# Antibody Fv mutations against Sulfurisphaera tokodaii GlmS

The binder, an antibody Fv, covered a patch of helices and adjoining loops on glutamine--fructose-6-phosphate aminotransferase (GlmS) from Sulfurisphaera tokodaii. The helices offered aromatic, methionine and polar side chains, and one loop was rich in positive charge. All structures and binding effects described here were computed, not measured.

Target sequence: VIEEIKNAERVIVIGAGTSYHAGLYFSIELNRLGINSLPVIASEYYNVRSKKGDLVFAISQSGETIDVLQGIRMMRNSGAKIISLTNVIESAIARESDYKIYMRAGPEIGVAATKTFTTQLASILFILSVLKKENLKKMEK

Starting Fv: VH: EVQLVQSGAEVKKPGATVKISCKVSGGTFSSYAIHWVQQAPGKGLEWMGRINPSGGSTYYNQKFKDKATITADKSTDTAYMELSSLRSEDTAVYFCARGTYSSWSAPDYFDYWGQGTLVTVSS VL: DIQMTQSPSSVSASVGDRVTITCKASQGIDSYVAWYQQKPGKAPKLLIYAADSLQSGVPSRFSGSGSGTDFTLTISSLQPEDFATYYCQQYDSYTFGGGTKVEIK

Co-folded model of the target and the binder:
Amino acid sequence: VIEEIKNAERVIVIGAGTSYHAGLYFSIELNRLGINSLPVIASEYYNVRSKKGDLVFAISQSGETIDVLQGIRMMRNSGAKIISLTNVIESAIARESDYKIYMRAGPEIGVAATKTFTTQLASILFILSVLKKENLKKMEK
Amino acid sequence: EVQLVQSGAEVKKPGATVKISCKVSGGTFSSYAIHWVQQAPGKGLEWMGRINPSGGSTYYNQKFKDKATITADKSTDTAYMELSSLRSEDTAVYFCARGTYSSWSAPDYFDYWGQGTLVTVSS
Amino acid sequence: DIQMTQSPSSVSASVGDRVTITCKASQGIDSYVAWYQQKPGKAPKLLIYAADSLQSGVPSRFSGSGSGTDFTLTISSLQPEDFATYYCQQYDSYTFGGGTKVEIK
Repeated sequence: VIEEIKNAERVIVIGAGTSYHAGLYFSIELNRLGINSLPVIASEYYNVRSKKGDLVFAISQSGETIDVLQGIRMMRNSGAKIISLTNVIESAIARESDYKIYMRAGPEIGVAATKTFTTQLASILFILSVLKKENLKKMEK
Repeated sequence: EVQLVQSGAEVKKPGATVKISCKVSGGTFSSYAIHWVQQAPGKGLEWMGRINPSGGSTYYNQKFKDKATITADKSTDTAYMELSSLRSEDTAVYFCARGTYSSWSAPDYFDYWGQGTLVTVSS
Repeated sequence: DIQMTQSPSSVSASVGDRVTITCKASQGIDSYVAWYQQKPGKAPKLLIYAADSLQSGVPSRFSGSGSGTDFTLTISSLQPEDFATYYCQQYDSYTFGGGTKVEIK
């Protein structure tokens, strides 16, 4: 996943509701690291023309958010690669993704629904921390 | 298993109307646009138009906008194409095909096709 | 109006041959190209999407390449079941190439 983000020509981050806001934060921080990124409100996915070389980072706790699913289907039509960030193994979004990140493994019954944004943000912060470490190594050279 | 099953062959006189059905089984009908493609005898493929079944919005190839009317019935998972004022040059096989998402106007290819419906217009 | 110029219109080939079919778009269409196979009396079957992505269930002897305006479908080793007509399609606004009939030599 980290290598795909580093090698992408553009990282499109798609989400609905609170997932969009988590994605917006991620996209802003990617741009600050010099990684071209575009945040997309899932219901407006059709306003984005994807291209080969794009990486689509799809955020959906349930893995069943219809606008996100429609958006990744459209964007795959250009040959873009899809990374999903979900909490549900074998959800529609996960099954249709090239790479899958699961926010938590194991029994997360009940409590996970009330912590959706926090879990998404934690995953995003971990990804960003690894990218920042890689960027600092590059600067030391 | 997604299947698109079209209505049977039709023989019509010039000036008549024909309505071709395309029943979709498997998958969620409203999640995928339905497209229509003409293939005249011995000729290639030509896109005619599409419908987004969830909202009923349509988009037509300008060549066919006054010839074809595309509709959908979500209660029966069936798309329809009506051809009006038939002429001999409308003799062709007509295919329905499924897109990969339910866009109103975005790039899409066709992963599942109906078997085709031959419409013959003769006097 | 995006035209797709497909060539050749037909090719005569033997089992085991490498077959190359090309399509040229009248303007840039990125990678929004699909390739279909059609046998007589049958519906088209999707082979390739996004110019070079192989559809599930399609044998690996089929491959696509190209971007922008020039696109190629290659059959690396022709099999008896591959004798058919092949169409490219740009799916930015849905125009098909004229088709290429692959026939037994």

HC and LC mark the binder's heavy and light chains, and residues without a chain label belong to the target. Numbering is sequential along each chain and follows no antibody scheme.

In the starting model, CDR-H3 lay against target Y45, Y46, Q70, R73, M74 and N77, while the LC met R49, S50, K52, N77 and S78. This design served as the first lead.

Candidate 1. The mutations were HC A33T + HC S103G. HC A33 in CDR-H1 had no lasting target contact, and HC S103 in CDR-H3 only grazed Y45. When the pair was introduced, the predicted complex was about as tight as before, and the starting design stayed. The threonine found no partner and the glycine still grazed Y45, leaving the interface much as it was.

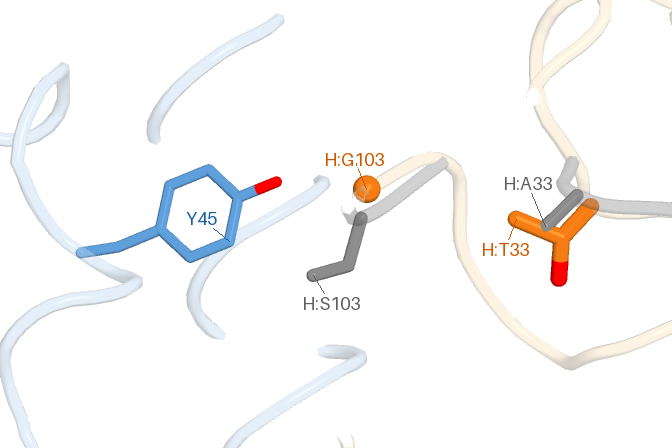
HC S103G + HC A33T with target Y45; old side chains are gray, new ones orange and target residues blue. Throughout, dashed lines are the polar contacts of just the one model drawn; the discussion ignores those that don't recur across predictions.

Candidate 2. HC Y32K + HC T100L + LC Y32H altered three loops. HC Y32 had lain against R73 and hydrogen-bonded to it, and HC T100 had hydrogen-bonded to N77. LC Y32 had rested on R49, N77 and S78 while bonding to the S50 backbone. In predicted binding, this set fell far short of the current lead and was dropped. The Fv could not be placed reliably. Losing two large rings and a threonine hydroxyl probably removed too much support, though no single mutation could be blamed.

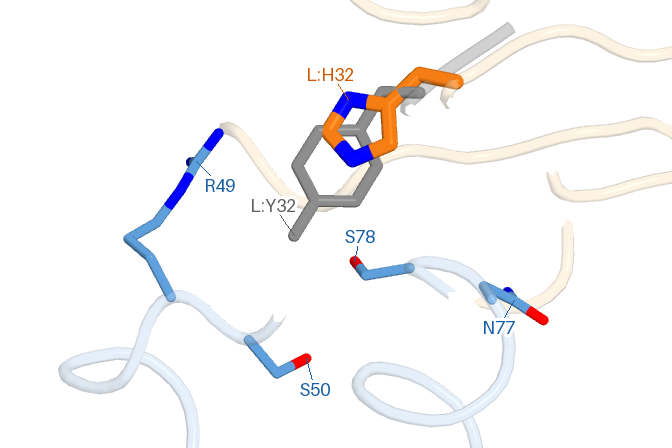
LC Y32H with target R49, S50, N77 and S78.

Candidate 3. HC S102T + HC S103G + HC S105T replaced three CDR-H3 serines. HC S102 had made backbone and side-chain hydrogen bonds to Q70, HC S103 had brushed Y45, and HC S105 had no regular partner. Binding-wise, the variant was predicted to be slightly improved, and it became the current lead. HC T102 kept both bonds, while the other two positions made no steady contact. The contacts did not explain the gain.

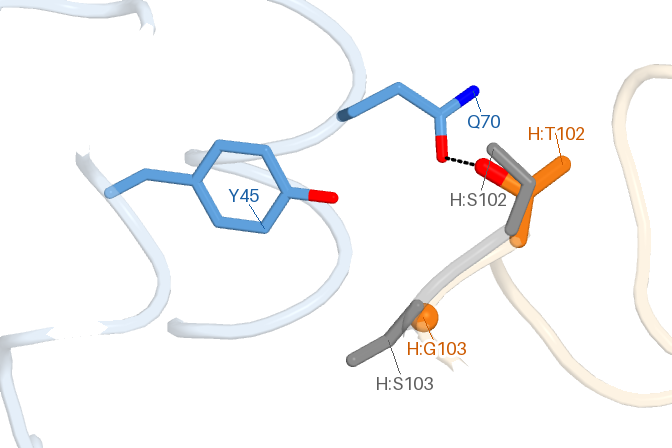
HC S102T + HC S103G with target Y45 and Q70.

Candidate 4. HC Y109T shortened a CDR-H3 residue whose ring had leaned on N77. In a word, the prediction was neutral, and the lead was kept. The threonine hydrogen-bonded to N77 instead. Elsewhere, HC G103 gained a backbone hydrogen bond to Y45, HC P107 settled against N77 and LC S31 against K52, while LC Y32 lost its packing with N77. The gains and losses may have cancelled.

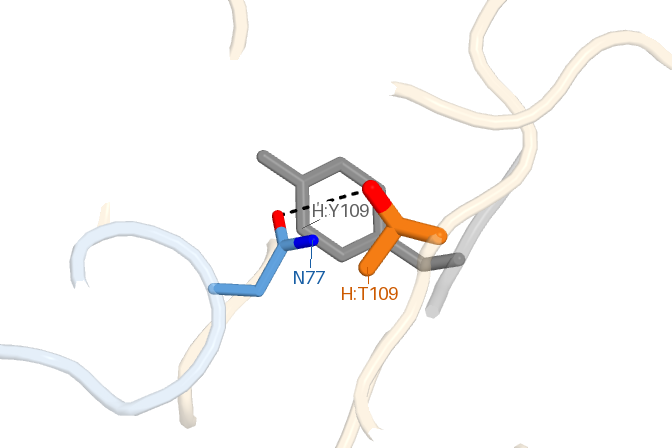
HC Y109T with target N77.

Candidate 5. HC S57Y + HC T102S enlarged a noncontacting CDR-H2 residue and restored serine where threonine had bonded twice to Q70. The computed affinity, set against the current lead, came out about even, and neither mutation was adopted. HC Y57 did not engage the target. HC S102 kept only the backbone bond, suggesting that the side-chain bond counted for little.

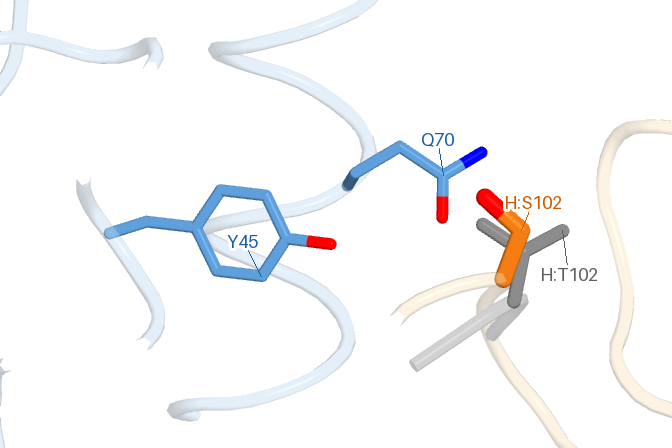
HC T102S with target Y45 and Q70.

Candidate 6. HC T102S + HC T105V exchanged two CDR-H3 threonines, the first bonded to Q70 and the second without a stable contact. With these introduced, the modelled complex was tighter, and it became the current lead. HC S102 again held Q70 by the backbone bond alone, and HC V105 gained no partner. Comparison with candidate 5 pointed tentatively to the valine, perhaps acting on loop shape, but neither mutation had been tested alone.

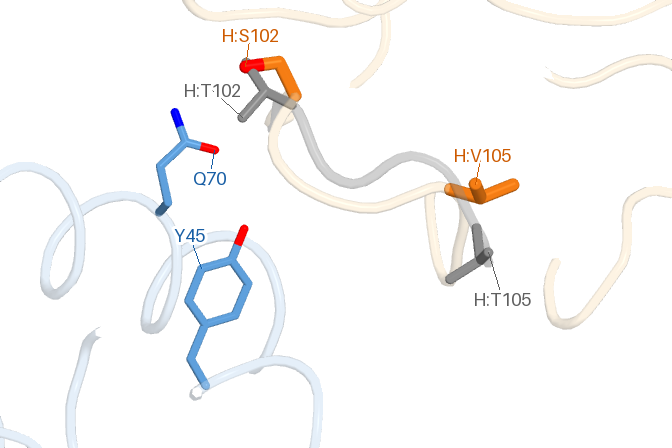
HC T102S + HC T105V with target Y45 and Q70.

Candidate 7. The mutations were HC Y101I + LC D30R + LC S31L + LC A50N. HC Y101 in CDR-H3 had nestled among Y45, R73 and M74. In CDR-L1, LC D30 had formed a salt bridge with R49, and LC S31 had skimmed K52 and S78. LC A50 in CDR-L2 had touched S78 and made a backbone hydrogen bond to K52. The set was predicted to underperform the current lead by a wide margin and was discarded. No dependable pose emerged. Charge repulsion near R49 and loss of the aromatic ring were plausible causes, but the four changes could not be separated.

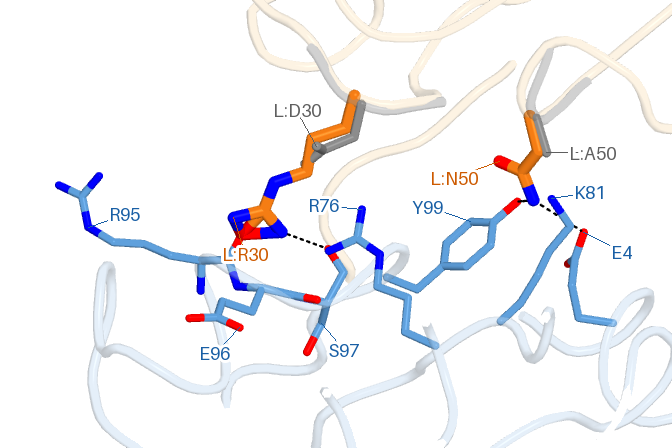
LC D30R + LC A50N, with the earlier binder superimposed on the new pose, and target E4, R76, K81, R95, E96, S97 and Y99.

Candidate 8. HC V105T + HC Y109W returned a noncontacting position to threonine and enlarged the ring resting on N77. Binding-wise, the variant was computed to be severely impaired, and the lead stood. Its placement on the target was uncertain. Since HC T105 had been tolerated in candidate 3, tryptophan was the likelier cause. A site that accepted tyrosine or the smaller threonine may have lacked room for an indole.

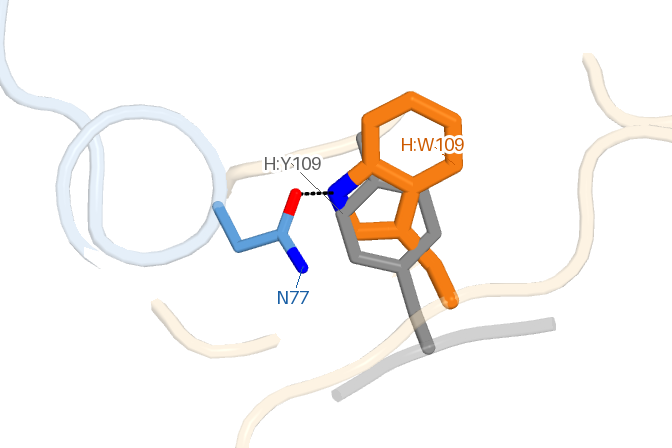
HC Y109W with target N77.

Candidate 9. This combined HC Y59S + HC W104Y + HC V105T + HC A106S + LC S93D, spanning CDR-H2, CDR-H3 and CDR-L3. In the current lead, only HC W104 among these touched the target steadily, at Y46. Summed up in a word, the prediction was better, and all five mutations were carried forward. HC Y104 still lay against Y46, and the others made no lasting contacts. The smaller, more polar ring may have suited that spot, but its share of the gain was not isolated.

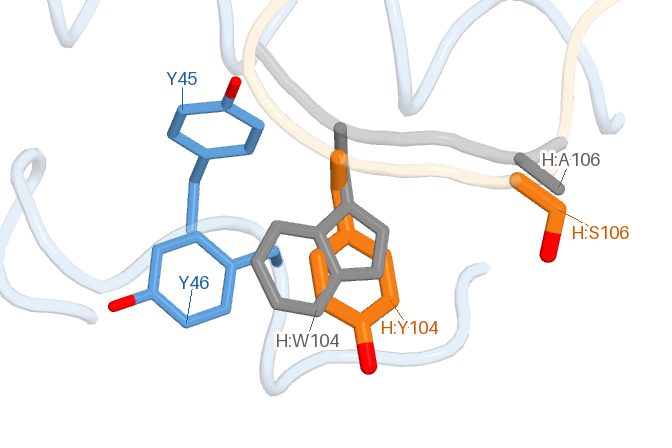
HC W104Y + HC A106S with target Y45 and Y46.

Candidate 10. HC T28E + HC S106A added an acid to CDR-H1 and removed a hydroxyl from CDR-H3. Neither old residue had a consistent target partner. Predicted affinity came out roughly level with the current lead, which was retained. Neither new residue engaged the target, and LC D30 lost a packing contact with K51 at no evident cost. The added charge was probably too far from the basic residues to matter.

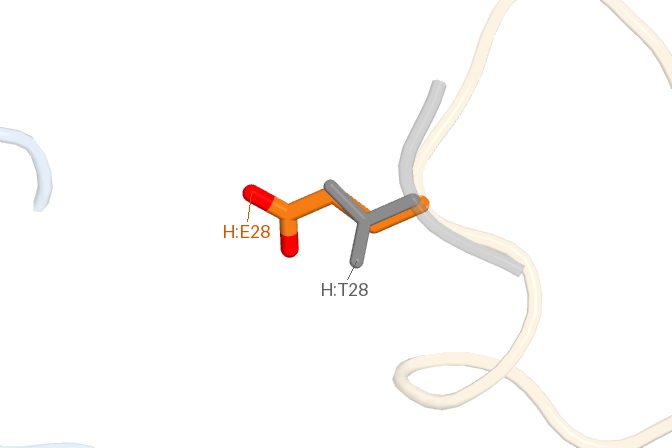
HC T28E, with no target residue near enough to draw.

Candidate 11. LC K24Q neutralized a CDR-L1 lysine that lay outside the interface. When it was introduced, the modelled complex was essentially no different in strength, and the mutation was not kept. The glutamine also stayed clear of the target. A hydrogen bond appeared between LC Y49 and R76, a reminder that an extra contact need not raise predicted affinity.

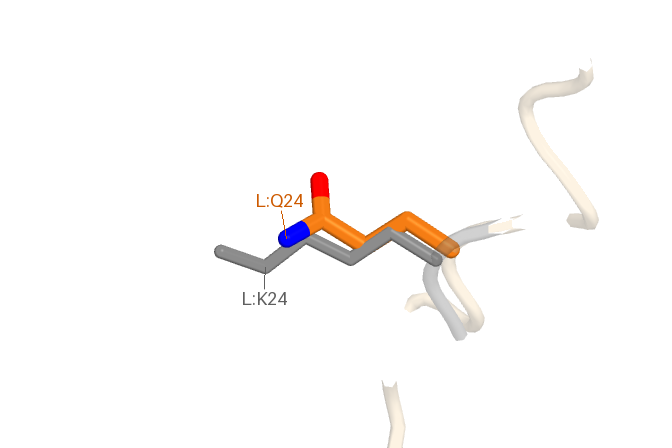
LC K24Q, with no target residue in drawing range.

Candidate 12. HC S106A was tested alone, at a serine with no persistent target contact. In the calculation, this substitution about matched the current lead, so serine remained. Alanine made no contact either. As in candidate 10, the hydroxyl appeared dispensable in this background.

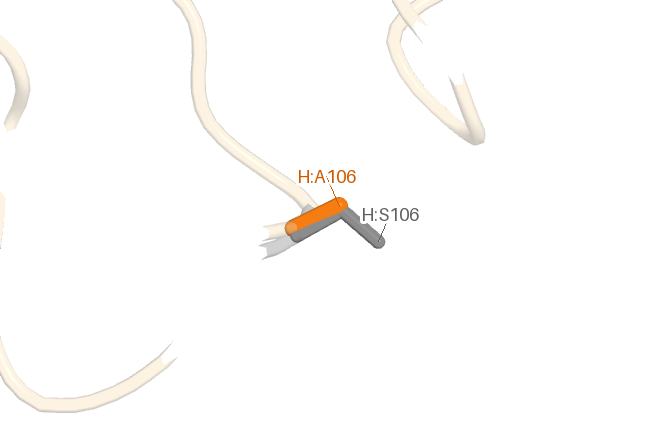
HC S106A, with no target residue close enough to show.

Candidate 13. HC S59Y restored the original CDR-H2 tyrosine in place of a serine that did not engage the target. Binding-wise, the variant was predicted to be about unchanged, and the lead was kept. The ring found no partner, which suggested that HC Y59S had contributed little to candidate 9.

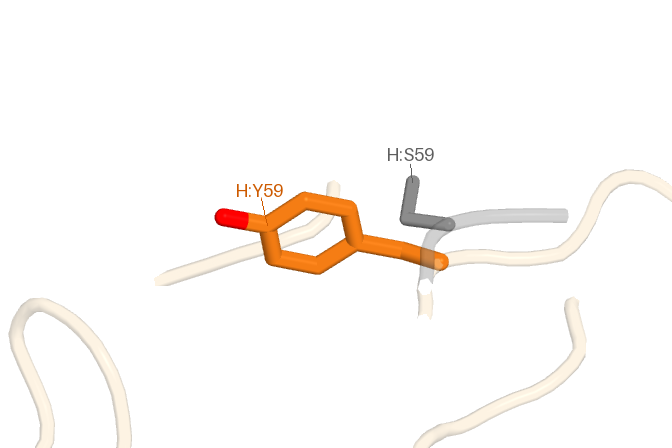
HC S59Y, with no target residue near enough to include.

Candidate 14. HC T105K + LC S53D put a positive charge in CDR-H3 and a negative one in CDR-L2. Neither old residue had held a target contact. In brief, the prediction was slightly better, and this became the current lead. LC D53 formed a salt bridge with K52, while HC K105 had no steady partner. An acid beside that lysine made chemical sense, but the paired change could not show which mutation helped.

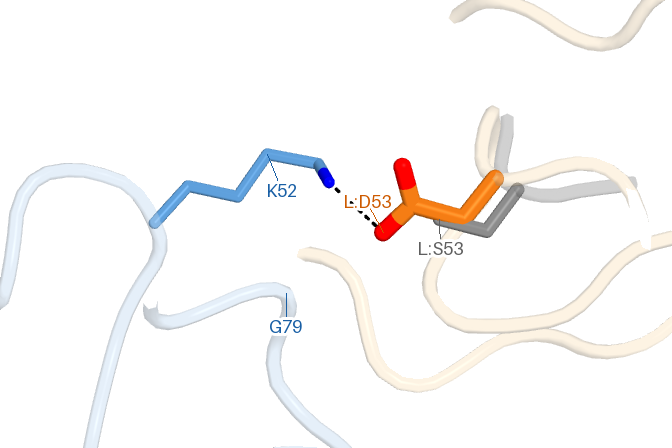
LC S53D with target K52 and G79.

Candidate 15. HC K105T reverted the noncontacting lysine and left LC D53 in place. The expected affinity came out slightly behind the current lead, so lysine stayed. Threonine made no contact either. This implied that lysine had supplied some, possibly all, of the preceding gain, despite the more conspicuous salt bridge. Direct contacts offered no reason, though loop conformation or longer-range electrostatics could have contributed.

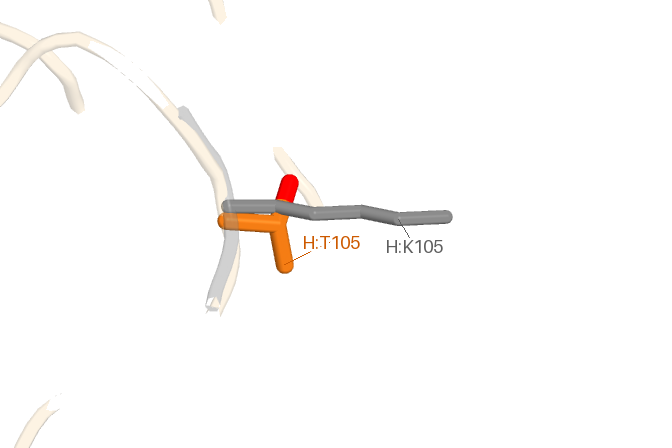
HC K105T, with no target residue close enough to draw.

Candidate 16. The mutations were HC N52D + HC K105T + HC S106A. HC N52 in CDR-H2 and HC K105 had no stable partners, and HC S106 now lightly touched M74. With the three introduced, the predicted complex was weaker, and the lead held. None of the new residues contacted the target steadily, and HC G103 lost a backbone hydrogen bond to Q70. Removing the lysine probably explained part of the decline, and a shift in CDR-H3 may have added to it.

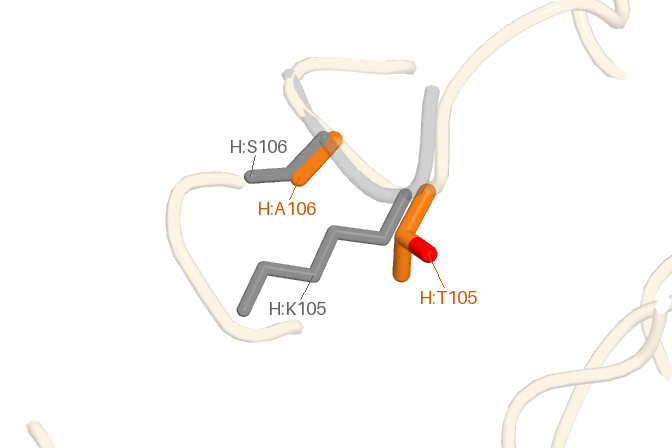
HC S106A + HC K105T, with no target residue in drawing range.

Candidate 17. HC R50I + HC K105T + LC D53S removed three charges. HC R50 in CDR-H2 and HC K105 had not engaged the target, whereas LC D53 had paired with K52. The set underperformed the current lead in predicted binding and was not adopted. The new residues made no lasting contacts, and the salt bridge vanished. So did the hydrogen bonds from HC Y32 to R73 and HC G103 to Q70, and the packing of HC Y104 against Y46. New N77 contacts from HC P107 and HC Y109 apparently did not compensate, but no one mutation could be singled out.

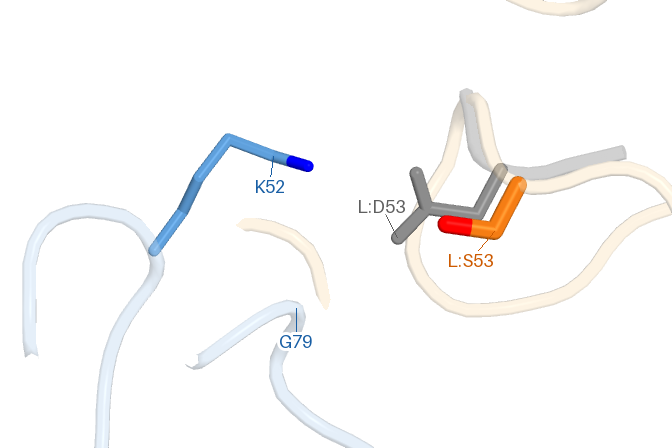
LC D53S with target K52 and G79.

The best design overall was candidate 14, which had a confidently modelled interface and was predicted to bind far better than the start. Its net mutations were HC Y59S + HC S103G + HC W104Y + HC S105K + HC A106S + LC S53D + LC S93D.

Final Fv: VH: EVQLVQSGAEVKKPGATVKISCKVSGGTFSSYAIHWVQQAPGKGLEWMGRINPSGGSTSYNQKFKDKATITADKSTDTAYMELSSLRSEDTAVYFCARGTYSGYKSPDYFDYWGQGTLVTVSS VL: DIQMTQSPSSVSASVGDRVTITCKASQGIDSYVAWYQQKPGKAPKLLIYAADDLQSGVPSRFSGSGSGTDFTLTISSLQPEDFATYYCQQYDDYTFGGGTKVEIK

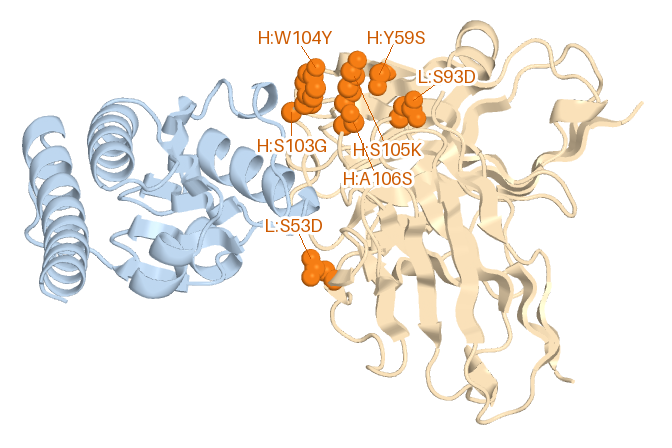
The whole final complex, with the target pale blue, the binder pale orange and side chains that differ from the start as orange spheres.

On the target's helices, the predictions favored aromatic packing surrounded by hydrogen bonds. HC Y101 covered Y45, R73 and M74, HC Y32 met R73, and HC Y104 met Y46. The small residues HC S31, HC S102 and HC G103 made backbone bonds to Q70. N77 was enclosed by HC T100, HC P107, HC Y109, LC Y32 and LC Y91, with threonine an acceptable substitute at HC 109.

At the basic loop, the favored design presented acids: LC D30 and LC D92 for R49, and LC D52 and LC D53 for K52, although the separate benefit of LC D53 was unproven. Lysine was slightly preferred to threonine at HC 105 despite having no steady contact, while single changes at HC 59, HC 106 and LC 24 mattered little.

The predictions argued against sets that replaced HC Y32 and LC Y32, removed the HC Y101 ring while putting a positive charge near R49, or placed tryptophan at HC 109. Each warning rested on combined mutations. The predicted gains came from preserving the central contacts while adjusting the middle of CDR-H3 and the edge of the interface.